# Reading a Binder Interface, One Replacement at a Time

Target, a YjbR protein from Micrococcales: MTRNDRYEALRTALEQDPDLDVTAREGALFVRLTRFAFLEGDALAVRLPEGRADDLIERGIAELLRQDPELKARWVTIADTEDWSELAAEAHELASGHAPGNRS

Starting binder, a minibinder of 83 residues: QSLFVETFEYFIDELQEIGELDEKSVSSYKKLAKSVSSSKRRTFLKNIFKTFRKKFKNNKEALDIISFKHSNLLDVLELDESN

Computed backbone of the complex, before any changes:
Amino acid sequence: MTRNDRYEALRTALEQDPDLDVTAREGALFVRLTRFAFLEGDALAVRLPEGRADDLIERGIAELLRQDPELKARWVTIADTEDWSELAAEAHELASGHAPGNRS
Amino acid sequence: QSLFVETFEYFIDELQEIGELDEKSVSSYKKLAKSVSSSKRRTFLKNIFKTFRKKFKNNKEALDIISFKHSNLLDVLELDESN
Repeated sequence: MTRNDRYEALRTALEQDPDLDVTAREGALFVRLTRFAFLEGDALAVRLPEGRADDLIERGIAELLRQDPELKARWVTIADTEDWSELAAEAHELASGHAPGNRS
Repeated sequence: QSLFVETFEYFIDELQEIGELDEKSVSSYKKLAKSVSSSKRRTFLKNIFKTFRKKFKNNKEALDIISFKHSNLLDVLELDESN
């Protein structure tokens, strides 16, 4: 199973769950127009809380993709496809909780 | 409609729903977002979010949310620019 096949399986599973409010647009995954995941080369990019992202980087599980020093969140890449489902769910939770009027 | 305009309008609608923007302001912001040239969208966002940061200056949780929304709109802008 290719990495693209793994990403498409993840996308399908997330989009099919009506409770998650996930849409795929322009190669990325959104919850209510908030981007939380996309495929960066052969790795899954996710935005995670700062502490979680830093822990995963320190343990060698994730690589930093982008940080904004004013945010308490970081984009990281995850190479191991076995970690994708759990970490995408965490990124979805972060994204869905961050807006005026958004409720989880 | 571009993904940027859709995402910005959703944010403005959310502010209206919680009572932070009246109908006239919502209409004005949506009109501006549709008319601003692609090359000026980053400056447009900077100015708009400066206004919202002032509005919520005494609410740290709201400021964190506002900063996240600004960052997401910049992410969407980047996607539109790559198309």

The site on the target is a patch of strands, helix ends and loops with a strongly basic character: Arg25, Arg35, Arg47 and Arg66 all lie in its strands. Among them sit greasier spots, including Phe30, Leu33, Leu71, Leu94 and Pro100, and a few acidic residues, including Glu26 and Glu70.

The starting binder meets this patch mainly with helix 1 and helix 4. On helix 1, binder Glu6 forms a salt bridge with target Arg25, while binder Leu3 and Tyr10 pack on target Phe30 and Leu33. On helix 4, binder Phe68 packs among target Thr34, Arg47, Leu94 and His98, and binder Asp75 and Glu78 pair with target arginines.

Structures and outcomes alike are computed, not measured: each effect comes from comparing a model's predictions for two designs. Each trial is compared with the baseline, the best design so far, which at first is the starting binder.

## Glu6Arg

Judge the Glu6Arg variant, on helix 1: does binding to the target drop?

Yes, it is predicted to drop by a large margin, so the baseline stays. Glu6 forms a salt bridge with target Arg25, whereas the model cannot place Arg6 with confidence. The likely reason is charge: an arginine facing an arginine repels where a glutamate attracts.

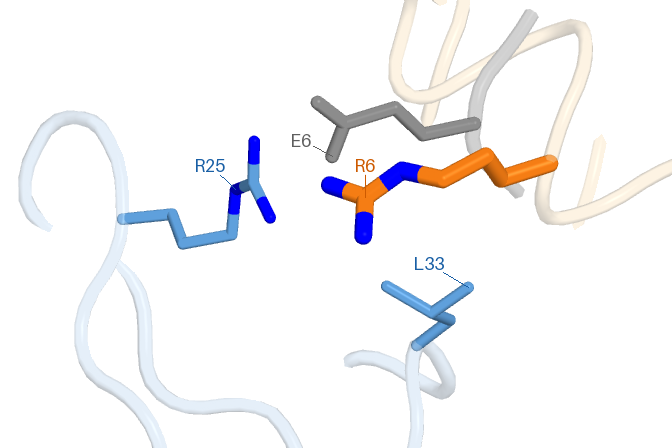
Close-up of Glu6Arg, with the old side chain in gray, the new one in orange, and target Arg25 and Leu33 in blue. The close-ups each come from a single predicted structure, whose polar contacts are dashed; some don't hold up in repeat predictions, and the text doesn't count them.

## Phe68His with Lys69Ile

Would Phe68His and Lys69Ile, neighbors on helix 4, together hurt how this binder sticks to the target?

No, likely no real effect is the prediction, and the baseline stays. Phe68 packs on target Thr34, Arg47, Leu94 and His98; His68 packs on target Leu71 instead. Lys69 gives up its packing on target Pro100, and Ile69 finds no lasting partner. Elsewhere, binder Leu74 gains packing on target Pro69. Histidine is still aromatic, which may help it stand in for phenylalanine, but the pair was tried together, so neither replacement can be judged alone.

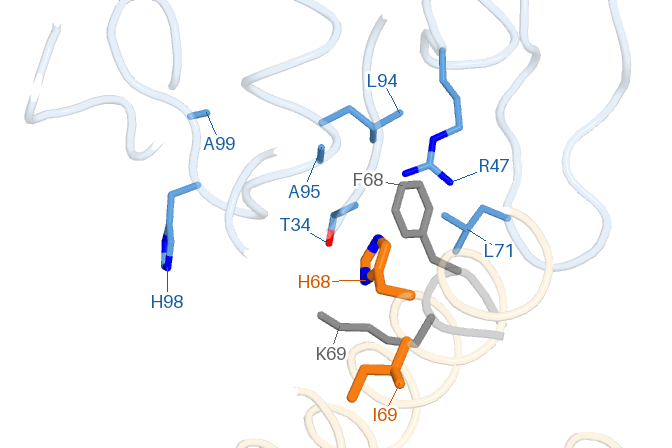
Close-up of Phe68His and Lys69Ile, with target Thr34, Arg47, Leu71, Leu94, Ala95, His98 and Ala99 drawn.

## Leu3Asp

What consequence does Leu3Asp, near the start of helix 1, have for the binding of the binder to the target?

Binding is predicted to become much weaker, and the baseline stays. Leu3 packs on target Phe30, while Asp3 has no reliable position in the model. A charged side chain is probably a poor substitute for a greasy one beside an aromatic ring.

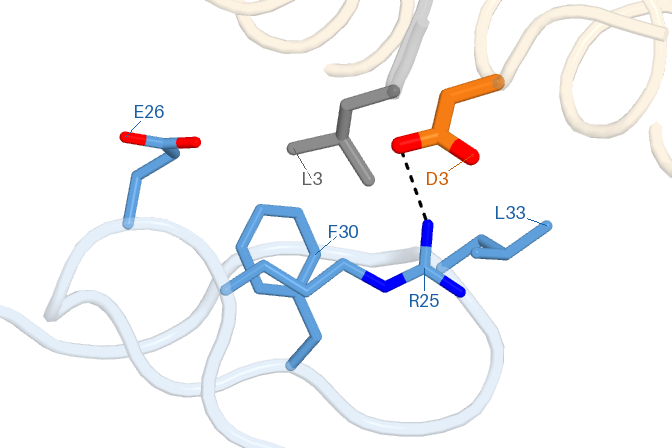
Close-up of Leu3Asp, with target Arg25, Glu26, Phe30 and Leu33 drawn.

## Glu78Pro

True or false: the Glu78Pro variant, changed on helix 4, would outperform the baseline in binding the target.

False, it is predicted to underperform, by a plain margin, and the baseline stays. Glu78 forms a salt bridge with target Arg66, and Pro78 makes no steady contact with the target. Proline has no charge to offer and also tends to disrupt helices; either could account for the loss.

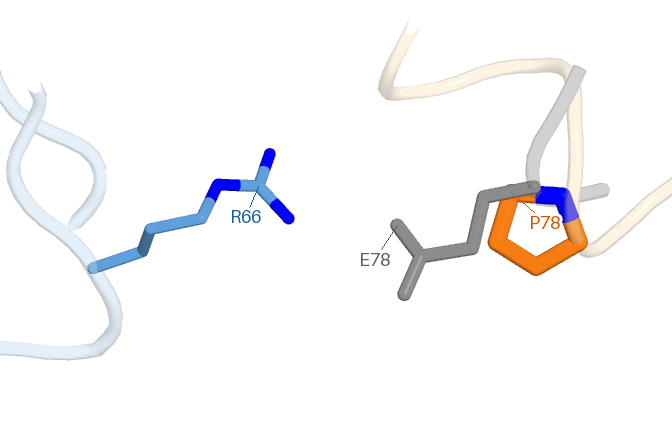
Close-up of Glu78Pro, with target Arg66 drawn.

## Leu79Met

Judge the Leu79Met variant, next door on helix 4: does binding to the target drop?

No, it is predicted to climb, by a plain margin, and Met79 is carried forward into a new baseline. Leu79 packs only on target Arg35. Met79 keeps that contact and adds target Glu26 and Phe30. Methionine's longer, flexible, greasy side chain probably suits this mixed surface.

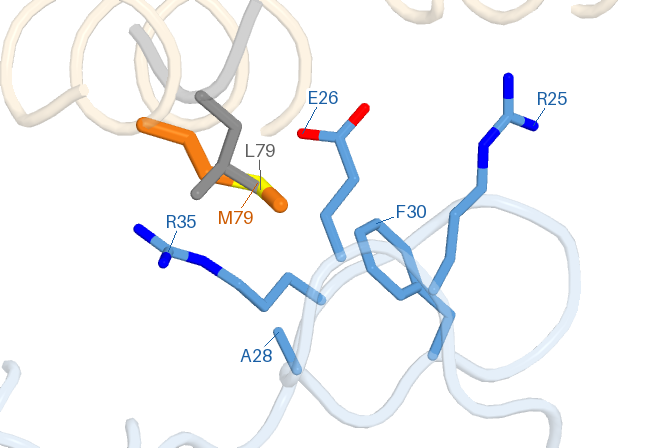
Close-up of Leu79Met, with target Arg25, Glu26, Ala28, Phe30 and Arg35 drawn.

## His70Lys

Would His70Lys, on helix 4, hurt how this binder sticks to the target?

Yes, it's predicted to hurt badly, and the baseline stays. His70 packs on target Glu70. A lysine might be expected to pair with that glutamate, yet Lys70 shows no steady contact with the target at all. Binder Tyr10 gains packing on target Pro100, which does not make up for it. The lost contact fits the direction of the result, but does not fully explain its size.

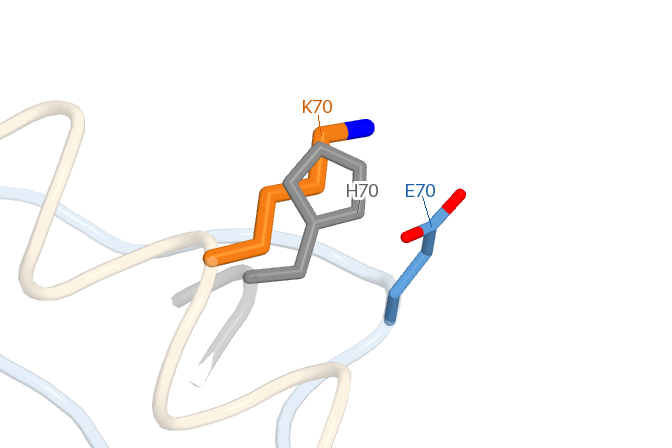
Close-up of His70Lys, with target Glu70 drawn.

## Ser67Thr

What consequence does Ser67Thr, on helix 4, have for the binding of the binder to the target?

Binding is predicted to become much weaker, and the baseline stays. Serine and threonine differ by one methyl group, and both only graze target Glu70 and Leu71. Nearby, binder Phe68 loses packing on target Ala95 and binder Asp75 loses it on target Trp75, while binder Glu14 gains target Pro100 and binder Lys69 gains a hydrogen bond to the backbone of target His98. These mixed shifts do not explain so large a fall.

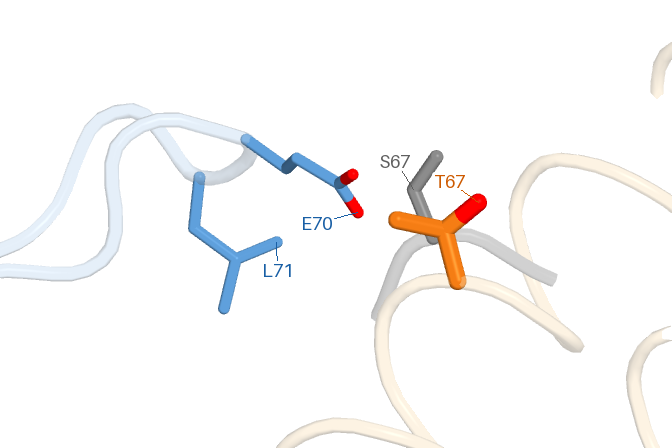
Close-up of Ser67Thr, with target Glu70 and Leu71 drawn.

## Ser71Ala with Val76Ile

True or false: the variant with Ser71Ala and Val76Ile, both on helix 4, would outperform the baseline in binding the target.

False, it is predicted to underperform, by a plain margin, and the baseline stays. Ser71 hydrogen-bonds to target Arg47 and Asp68 and packs on target Leu71; Ala71 keeps only the packing. Val76 has no steady partner, while Ile76 packs on target Phe30. The gained contact evidently does not rescue the design, and this trial alone cannot say which replacement costs more.

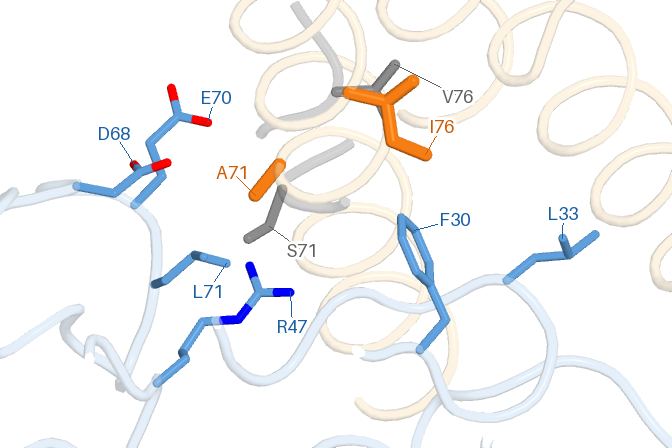
Close-up of Ser71Ala and Val76Ile, with target Phe30, Leu33, Arg47, Asp68, Glu70 and Leu71 drawn.

## Ser71Ala

Judge the Ser71Ala variant, now on its own: does binding to the target drop?

No, it is predicted to hold steady, and the baseline stays. The hydrogen bonds to target Arg47 and Asp68 disappear, but the packing on target Leu71 remains. Those bonds seem to be worth little here, perhaps because the small, greasy alanine still suits the leucine. The result also points to Val76Ile as the likelier burden in the previous pair.

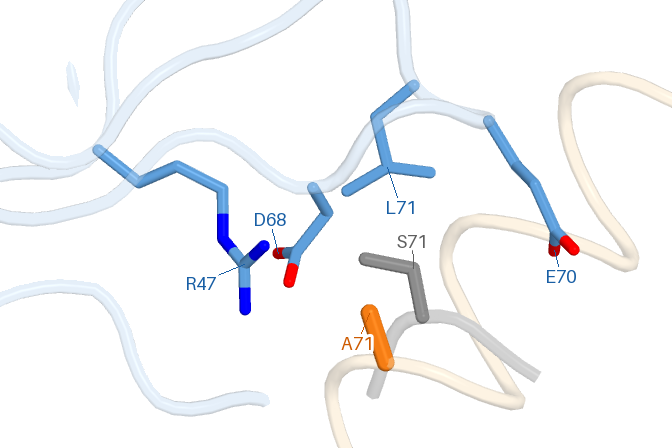
Close-up of Ser71Ala, with target Arg47, Asp68, Glu70 and Leu71 drawn.

## Phe68Asn with Ser71Ala

Would Phe68Asn and Ser71Ala, together on helix 4, hurt how this binder sticks to the target?

Yes, they're predicted to hurt, by a plain margin, and the baseline stays. Phe68 packs on target Thr34, Leu71 and Ala95, whereas Asn68 only grazes Leu71 and His98. Since Ser71Ala alone is predicted to be neutral, the asparagine is the probable cause: it is smaller and polar, and lacks the aromatic ring.

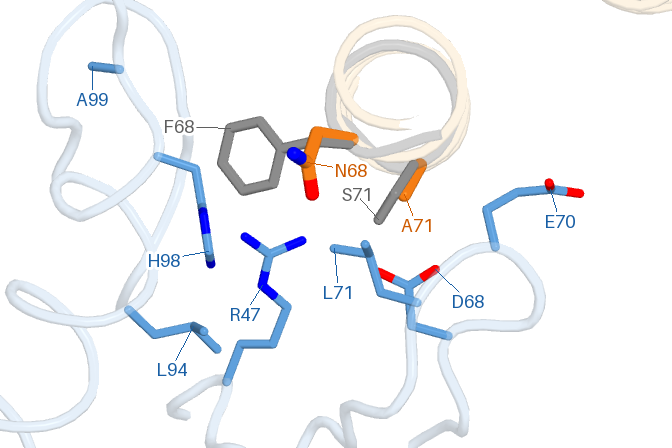
Close-up of Phe68Asn and Ser71Ala, with target Arg47, Asp68, Glu70, Leu71, Leu94, His98 and Ala99 drawn.

## Glu14Met with Ser71Ala

What consequence do Glu14Met, on helix 1, and Ser71Ala, on helix 4, have for the binding of the binder to the target?

Binding is predicted to become stronger, by a plain margin, and both replacements join the baseline. Glu14 has no steady contact, while Met14 packs on target Pro100. Ala71 again keeps the packing on target Leu71 without the hydrogen bonds. With Ser71Ala neutral by itself, the gain probably comes from methionine's greasy contact with the proline, though Glu14Met was not tried alone.

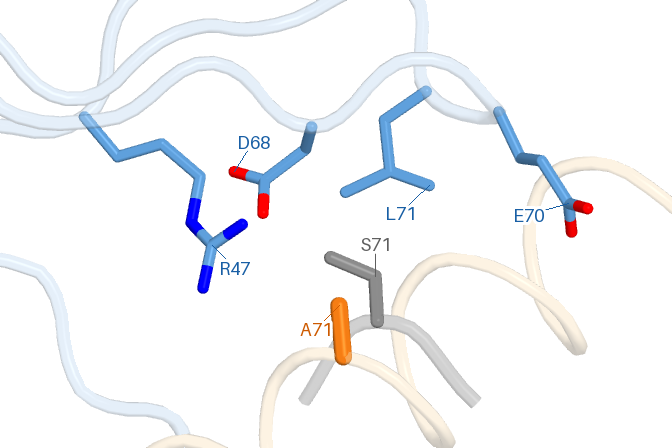
Close-up of Ser71Ala from this pair, with target Arg47, Asp68, Glu70 and Leu71 drawn.

## Glu17Asp with Phe68Thr

True or false: the variant with Glu17Asp, on helix 1, and Phe68Thr, on helix 4, would outperform the baseline in binding the target.

False, it is predicted to underperform by a large margin, and the baseline stays. Glu17 hydrogen-bonds to target Asn102, a contact the shorter Asp17 does not keep. Phe68 packs on target Thr34, Arg47, Leu94, Ala95 and His98, while Thr68 merely grazes Arg47. Binder Asp75 also loses its salt bridge with target Arg47. Both sites lose contacts, so the blame stays shared here.

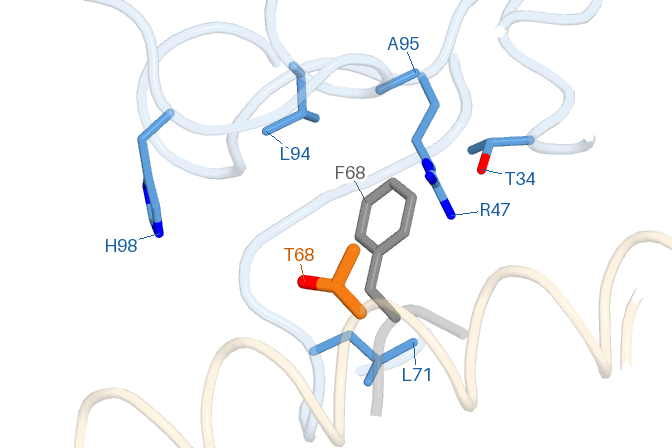
Close-up of Phe68Thr from this pair, with target Thr34, Arg47, Leu71, Leu94, Ala95 and His98 drawn.

## Phe68Thr

Judge the Phe68Thr variant, this time alone: does binding to the target drop?

Yes, it is predicted to drop by a large margin, and the baseline stays. Of the five target residues that Phe68 packs on, Thr68 keeps only His98. Threonine is probably too small, and without a ring, to fill the same space. This replacement is enough by itself for a large predicted loss, so the effect of Glu17Asp remains unknown.

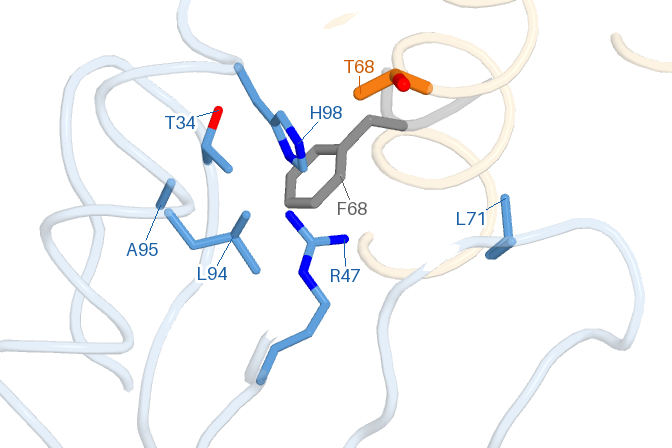
Close-up of Phe68Thr, with target Thr34, Arg47, Leu71, Leu94, Ala95 and His98 drawn.

## Lys69Gln

Would Lys69Gln, on helix 4, hurt how this binder sticks to the target?

No, it should help, actually: the prediction is a plain gain, and Gln69 enters the baseline. Lys69 hydrogen-bonds to the backbone of target His98. Gln69 keeps that bond and adds one to target Thr34, and binder Met14 now also packs on target Ala99. A neutral, polar side chain probably fits well between these partners.

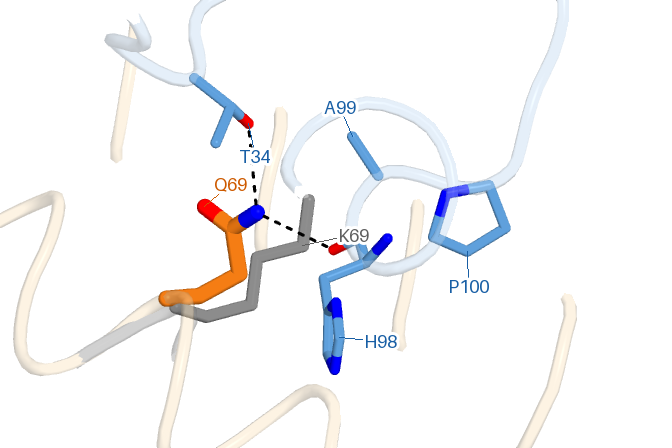
Close-up of Lys69Gln, with target Thr34, His98, Ala99 and Pro100 drawn.

## Met14Arg

What consequence does Met14Arg, on helix 1, have for the binding of the binder to the target?

Binding is predicted to become much weaker, and the baseline stays. Met14 packs on target Ala99 and Pro100; Arg14 keeps only the proline, and binder Ile65 loses its own packing there. A charged side chain is likely a poor match for this small, greasy spot.

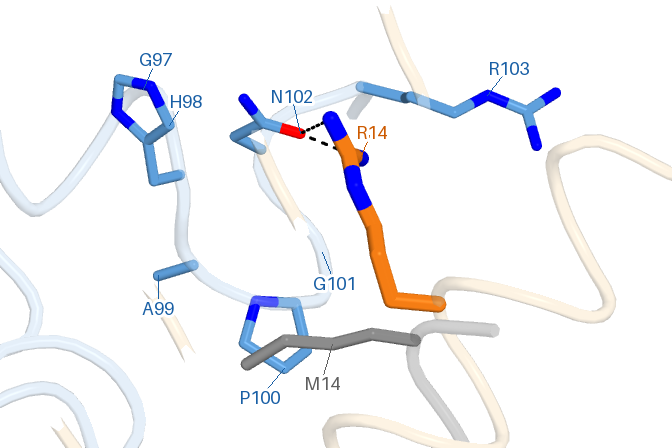
Close-up of Met14Arg, with target Gly97, His98, Ala99, Pro100, Gly101, Asn102 and Arg103 drawn.

## Ile18Leu

True or false: the Ile18Leu variant, changed on helix 1, would outperform the baseline in binding the target.

False, the two are predicted to tie, and the baseline stays. Ile18 only grazes target Pro100, and Leu18 has no steady contact. The two side chains are equally greasy and alike in size, so little probably changes.

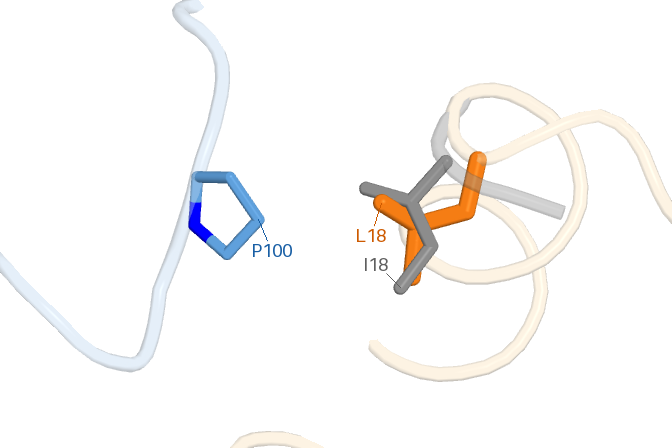
Close-up of Ile18Leu, with target Pro100 drawn.

## The final design

The best design overall carries Glu14Met, Lys69Gln, Ser71Ala and Leu79Met, and is predicted to bind far better than the starting binder: QSLFVETFEYFIDMLQEIGELDEKSVSSYKKLAKSVSSSKRRTFLKNIFKTFRKKFKNNKEALDIISFQHANLLDVLEMDESN

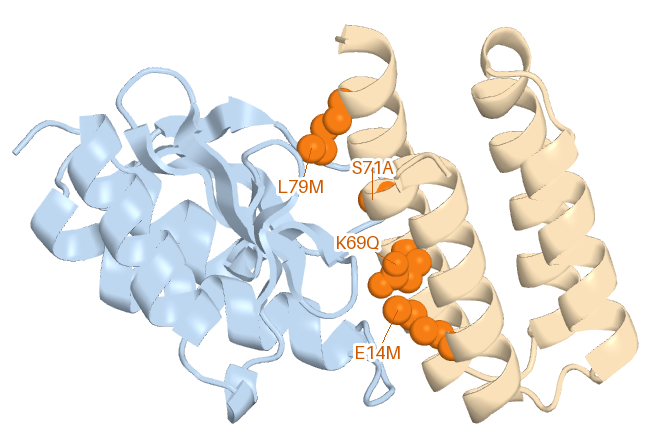
The whole final complex, with the target in pale blue, the binder in pale orange, and the side chains that differ from the start as orange spheres.

## What this target wants from a binder

The predictions favor acidic side chains facing the target's arginines. Binder Glu6 pairs with Arg25 and Glu78 with Arg66, and replacing either is costly. Binder Asp75, never replaced, bridges Arg35, Arg47 and Arg66 in the final model. Position 6 should not be made basic.

They also favor greasy side chains at the edges: leucine at position 3, and methionine at positions 14 and 79. A charge at position 3 or 14 is predicted to be very damaging.

Position 68 wants a large aromatic side chain. Threonine fails there alone, and asparagine fails alongside a seemingly neutral partner. Histidine held steady, but only together with Lys69Ile. At position 69, glutamine is the best choice seen.

Positions 67 and 70 are best left as serine and histidine, although the contacts explain these preferences only partly. Isoleucine at position 76 is doubtful, having been tried only in a pair. Serine and alanine look interchangeable at position 71, as do isoleucine and leucine at position 18. Whether any of these designs really binds is still unknown.